# Mutating a helical minibinder against a plant cystatin

This site on a cystatin domain-containing protein from flowering plants (Mesangiospermae) posed a mixed chemical problem. A binder had to cover greasy side chains while accommodating the charges and loop backbone between them, polar groups that are costly to strip of water.

Target sequence: MSRISHSTLLIFLSLLLLLRRSGGALAGGWQPIPDPTDKYVVEIAKFAVEEHNNKTNSQLKFGRVLKGDEQVVSGMNYRLFVEANHEGGLDEYVTVVYDKPWEKLRTLTSFDKVV

Starting binder, 68 residues: DAEILRKVKEHHLGTIRRLIDRNGFSKEEAREQATAVFDRLARDEPNPAYKQVFREAKEEFLARLAAE

Co-folded model of the target and the binder:
């Protein structure tokens, strides 16, 4: 007959509760985009490449979205990892786009080359 | 105006429903997550009309969830 102390049980239950909270907090974080080929996600990524090209006088050619995350705000923030052609080679970029569909407002927040 | 506010509400109701379904939350977890996200949206929103939309969207979401 084994005995589990009240303290040990409380610690174990607390650890289980902490583990349950770690993965799904919509209010505080980025959520993975399950389908990086989603038409709207691709549209956001193409906007990011086009806006970057215009601002920096570059000629990147959009290839595909590798992966990304979304964050609910008043609208949506997208953080996308994008493959694009640069001078005949494929490079990876990380970009953040803010999107307010009801205002038809879309803003490139950042666009950076990944090593 | 009223059309813009309706679109704001519909966008957030649809988006938060999609995220909740994708995560496979239980009904109790879904209630907690929806409450937290709408409360944050309302808290952080400087526009009073949008802030009120987020409060209303929260109640509509929770009512629909309870009816399931």

All structures and binding changes here were computed, not measured. Each mutant was made from the best design so far, the incumbent, and compared with it.

## Phe54 to Arg

Phe54, in binder helix 3, rested against target Ser74. With arginine there, predicted affinity was severely compromised, and no reliable pose emerged. A charge may have been intolerable in a hydrophobic spot.

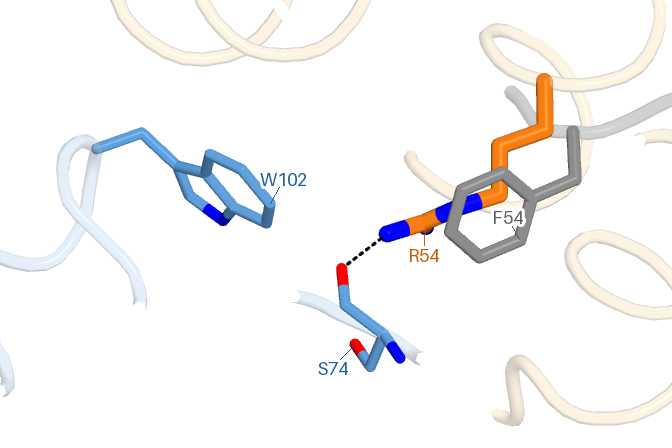
Phe54 to Arg near Ser74 and Trp102, with the old side chain gray, the new one orange and target residues blue. Only one of the repeated predictions is pictured each time, with dashes for its possible hydrogen bonds; the text follows the consensus of the predictions, so the two can differ.

## His11 to Gln

His11, in helix 1, lay against target Trp102. The mutant was predicted to bind far less readily. Glutamine still touched Trp102, but binder Tyr50 lost its hydrogen bond to that residue. A flat ring perhaps supported the indole better.

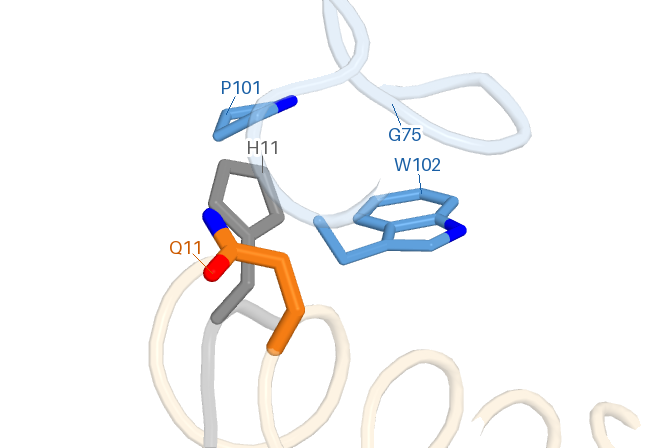
His11 to Gln beside target Gly75, Pro101 and Trp102.

## Thr15 to Ile and Asn23 to His

In helix 1, Thr15 touched target Met76 and Asn23 hydrogen-bonded to target Gln31. In modelled binding, the mutant was far inferior to the incumbent. It could not be placed with confidence, and neither mutation could be blamed alone.

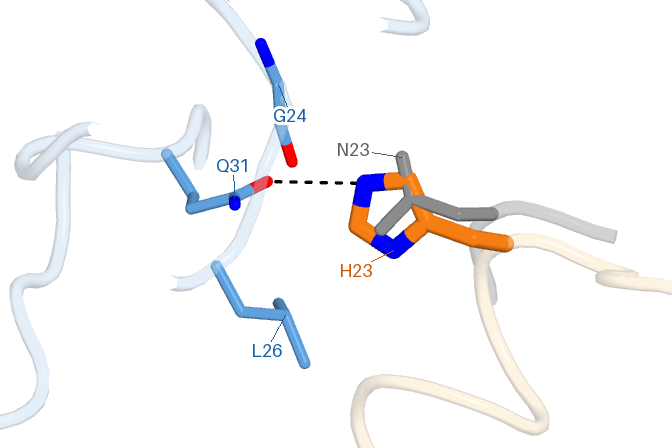
Asn23 to His beside target Gly24, Leu26 and Gln31.

## Arg40 to Trp and Leu41 to Met

In helix 2, Arg40 hydrogen-bonded to the target backbone at Ala27 and Val72, while Leu41 covered target Val72 and Val73. Predicted binding went down. Methionine kept both valine contacts, and tryptophan lay on target Ala27 and Gly28 without arginine's hydrogen bonds, one possible cost.

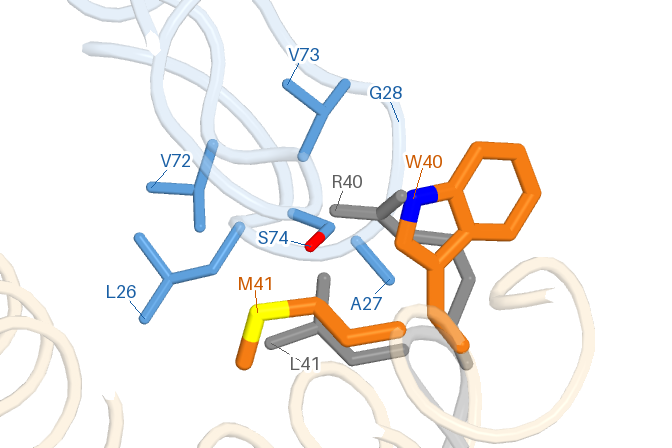
Arg40 to Trp and Leu41 to Met among target Leu26 to Gly28 and Val72 to Ser74.

## Leu41 to Ile

Leu41, the neighbor of target Val72 and Val73, was next changed alone. Predicted affinity improved, and this mutant became the incumbent. Isoleucine held both valines, and binder Ile16 reached Val72, although binder Val37 left target Ala27. Branching nearer the backbone may have tightened this hydrophobic cluster.

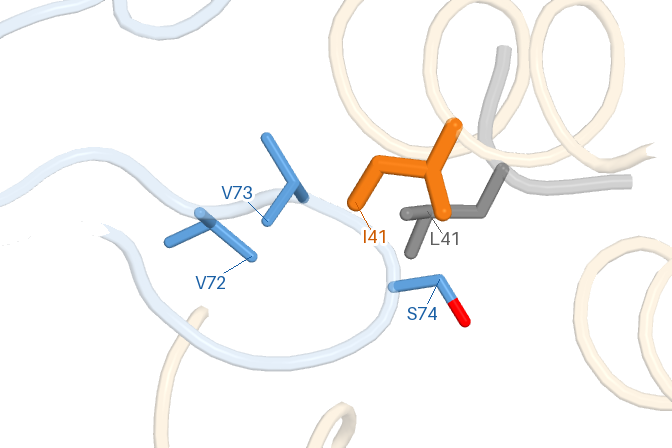
Leu41 to Ile beside target Val72, Val73 and Ser74.

## Val37 to Ile

Val37, in helix 2, touched target Leu26. The mutant was expected to bind about as before, so the incumbent stayed. Isoleucine also reached target Ala27, a gain perhaps offset when binder Leu19 and Ile20 left Leu26 and binder Asn23 lost its hydrogen bond.

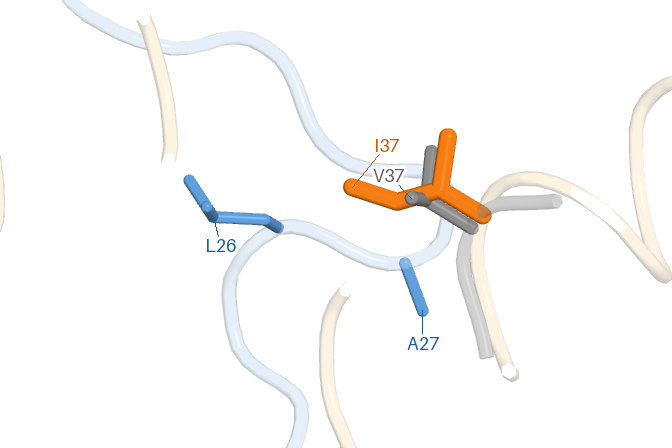
Val37 to Ile beside target Leu26 and Ala27.

## His12 to Arg and Arg22 to Gln

In helix 1, His12 hydrogen-bonded to the target backbone at Val73 and Gly75 and touched Ser74 and Trp102. Binder Arg22 bonded to target Pro32's backbone, touched Pro34 and formed a salt bridge with Glu70. The mutant was superior in predicted binding and became the incumbent.

Arg12 kept both backbone bonds and the Trp102 contact, while Gln22 retained only Pro34. Binder Glu45 traded a hydrogen bond with target Ser74 for a salt bridge with Lys100. That rearrangement may have helped, but credit could not be divided between the mutations.

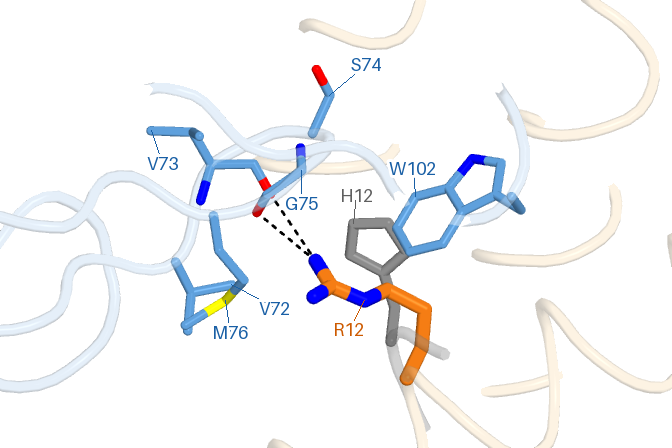
His12 to Arg beside target Val72 to Met76 and Trp102.

## Glu32 to Asp and Glu45 to Leu

Glu32, in helix 2, had no lasting target contact; Glu45, in a loop, paired with target Lys100 near the like-charged Glu103. Predicted binding fell sharply, leaving no dependable pose. Losing the salt bridge was a plausible cause, though aspartate also tends to weaken helices.

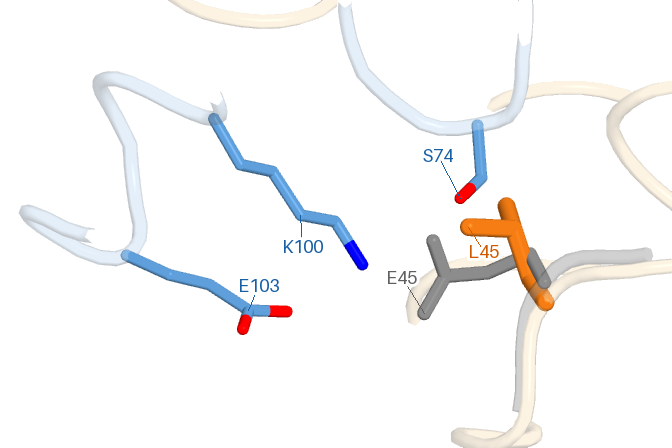
Glu45 to Leu, laid onto the earlier design's pose, near target Ser74, Lys100 and Glu103.

## Val37 to Gly

Binder Val37 now touched target Leu26, Ala27 and Val72. With glycine, computed affinity was badly compromised. A backbone hydrogen bond to Leu26 appeared, but it probably could not repay the lost packing and a floppier helix.

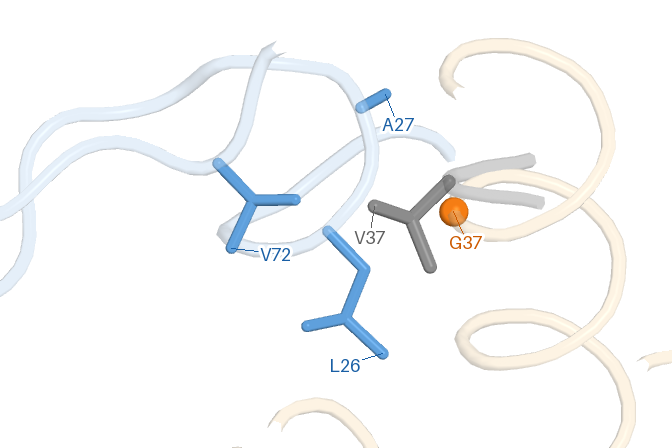
Val37 to Gly beside target Leu26, Ala27 and Val72.

## Phe54 to Trp

Binder Phe54 now only grazed target Ser74 and Trp102. The mutant was predicted to bind about as readily and was not kept. Tryptophan settled against Trp102, while binder Thr15 lost target Met76. This position apparently tolerated another aromatic better than a charge.

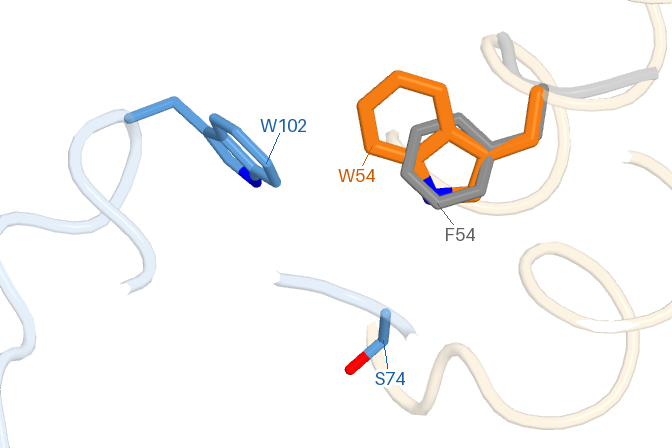
Phe54 to Trp beside target Ser74 and Trp102.

## His11 to Phe

Binder His11 still leaned on target Trp102. Phenylalanine made the mutant inferior to the incumbent in modelled binding. The new ring touched both Trp102 and target Met76, so contacts did not explain the decline. Considering glutamine too, histidine's combination of ring and polarity may have mattered.

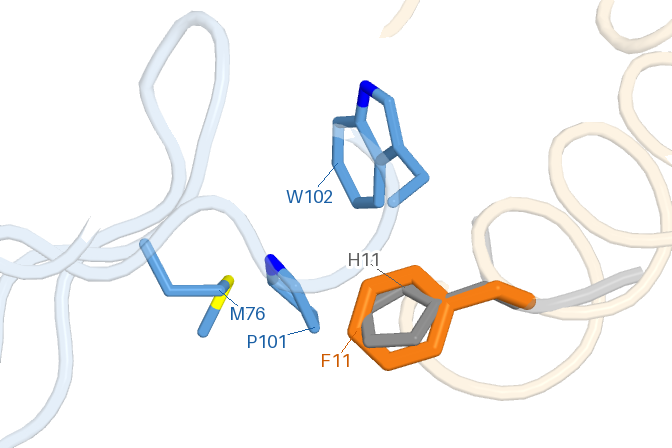
His11 to Phe beside target Met76, Pro101 and Trp102.

## Val37 to Pro

Binder Val37 bridged target Leu26, Ala27 and Val72. With proline, predicted binding dropped steeply, and the pose became uncertain. Lacking a backbone amide hydrogen, proline probably disrupted helix 2.

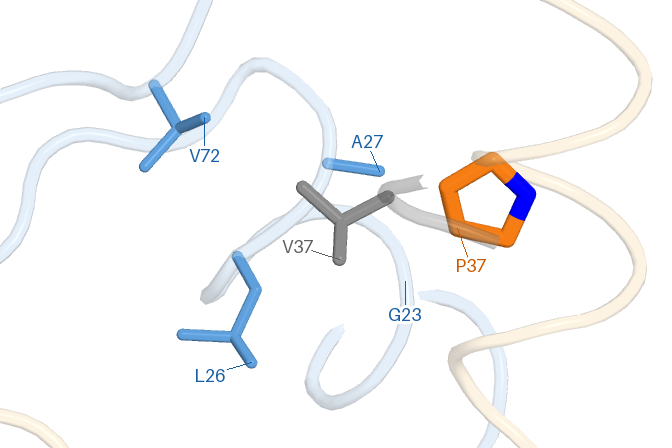
Val37 to Pro, laid onto the earlier design's pose, near target Gly23, Leu26, Ala27 and Val72.

## Arg12 to Ala and Val37 to Ala

Binder Arg12 held target Val73, Gly75 and Trp102, and binder Val37 met the patch around target Leu26. Predicted affinity was greatly reduced. Ala12 made no persistent contact, and Ala37 merely brushed target Leu26 and Ala27. Either truncation could have been responsible.

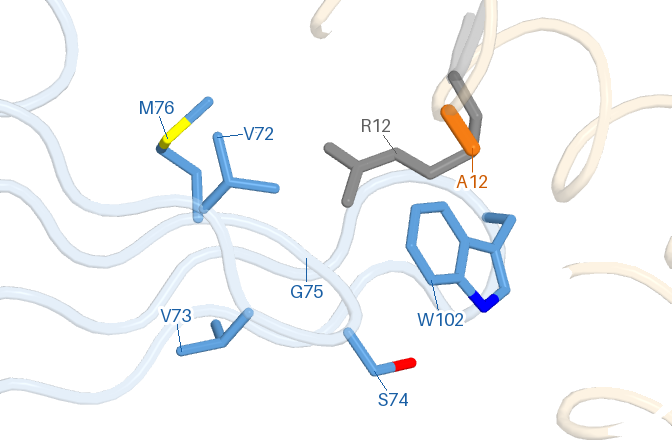
Arg12 to Ala beside target Val72 to Met76 and Trp102.

## Arg12 to His and Arg40 to Met

Binder Arg12 bonded to the target backbone at Val73 and Gly75, while binder Arg40 now simply touched target Ala27. The mutant was expected to bind less readily. Methionine kept Ala27, but histidine bonded only to Gly75. The missing Val73 bond may have contributed, though the pair left this unresolved.

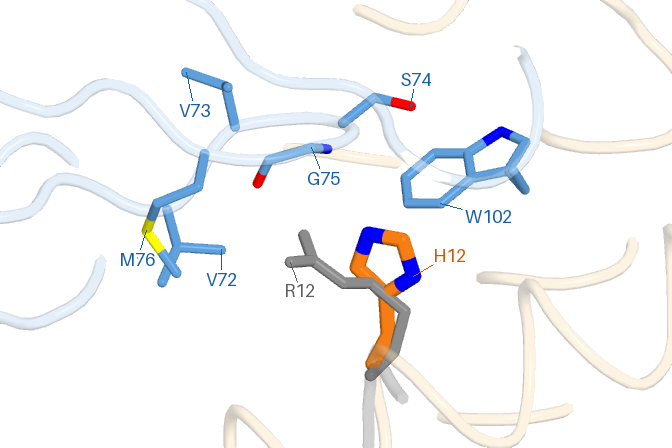
Arg12 to His beside target Val72 to Met76 and Trp102.

## Asn23 to Gln and Gln33 to Arg

Binder Asn23 hydrogen-bonded to target Gln31, and Gln33, in helix 2, touched target Leu26. In computed binding, the mutant trailed the incumbent. Gln23 touched Gln31 without that bond, and Arg33 turned to target Ser22 and the Arg21 backbone. Binder Phe25 also left Leu26, whose uncovering perhaps outweighed the new hydrogen bonds nearby.

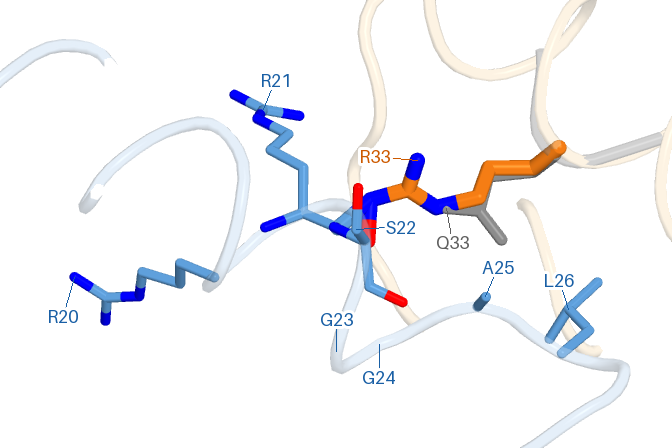
Gln33 to Arg beside target Arg20 through Leu26.

## Glu29 to Gln

Glu29, in helix 2, had no regular partner on the target. Predicted binding stayed about flat, and the incumbent remained. Glutamine found no partner either, suggesting that this charge mattered little.

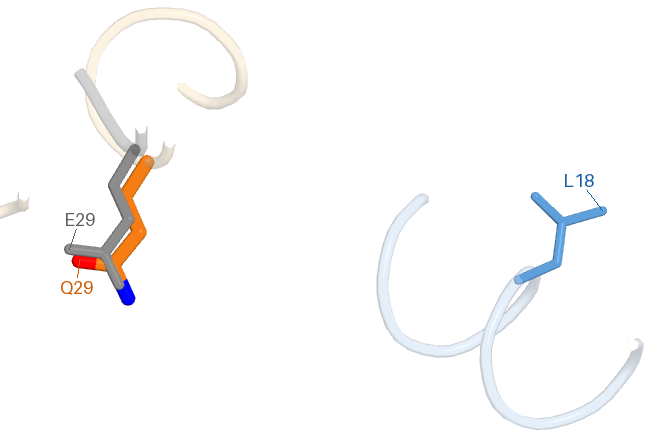
Glu29 to Gln with target Leu18.

## Arg40 to Tyr

Binder Arg40 rested on target Ala27. With tyrosine, predicted affinity was essentially unaltered, and arginine was retained. The ring added contacts with target Gly28 and Val73, so wider coverage alone seemed insufficient.

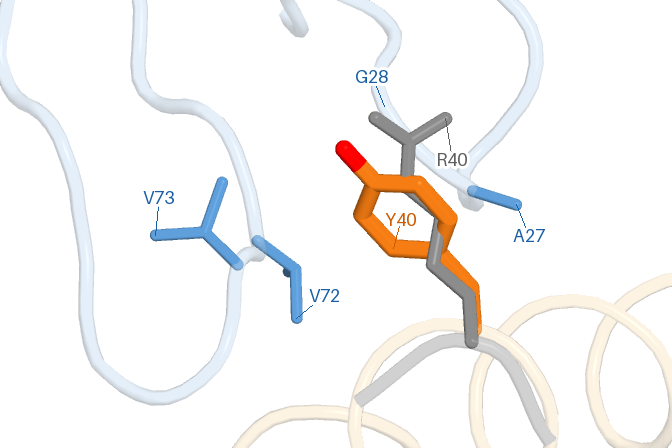
Arg40 to Tyr beside target Ala27, Gly28, Val72 and Val73.

## Phe25 to Trp and Glu45 to Arg

In the binder's loops, Phe25 covered target Leu26 and Glu45 paired with target Lys100. The mutant was predicted to bind far less readily. No trustworthy pose was found; repulsion from Lys100 and crowding at Leu26 were both possible causes.

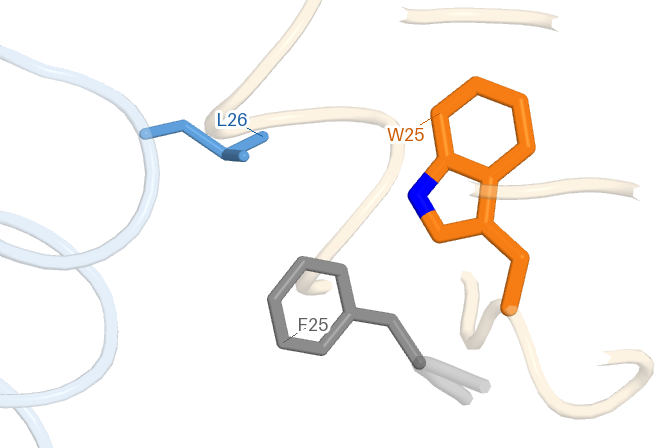
Phe25 to Trp, laid onto the earlier design's pose, beside target Leu26.

## What the predictions favored

The best design carried Leu41 to Ile, His12 to Arg and Arg22 to Gln, and was predicted to bind far better than the start.

Final sequence: DAEILRKVKEHRLGTIRRLIDQNGFSKEEAREQATAVFDRIARDEPNPAYKQVFREAKEEFLARLAAE

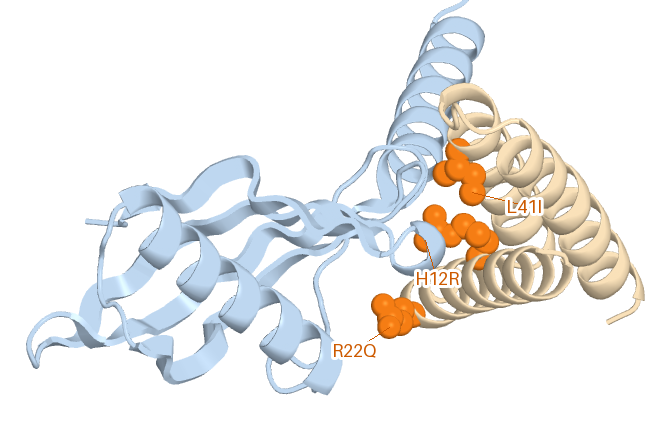
The final complex, with the target pale blue, the binder pale orange and side chains differing from the start as orange spheres.

The predictions favored branched hydrophobic side chains over target Leu26, Ala27, Val72 and Val73: valine or isoleucine at binder position 37 and isoleucine at 41. Beside target Trp102, they favored histidine at 11 and a hydrogen-bond donor reaching the target backbone from 12, best seen as arginine accompanied by glutamine at 22. Binder Glu45 opposite target Lys100 and binder Asn23 opposite target Gln31 seemed worth keeping, though both were changed only in double mutants.

Binder positions 29, 40 and 54 accepted glutamine, tyrosine and tryptophan, respectively, without predicted gain. The changes to avoid were glycine or proline at 37, arginine at 54, glutamine or phenylalanine at 11, and trimming 12 and 37 together to alanine.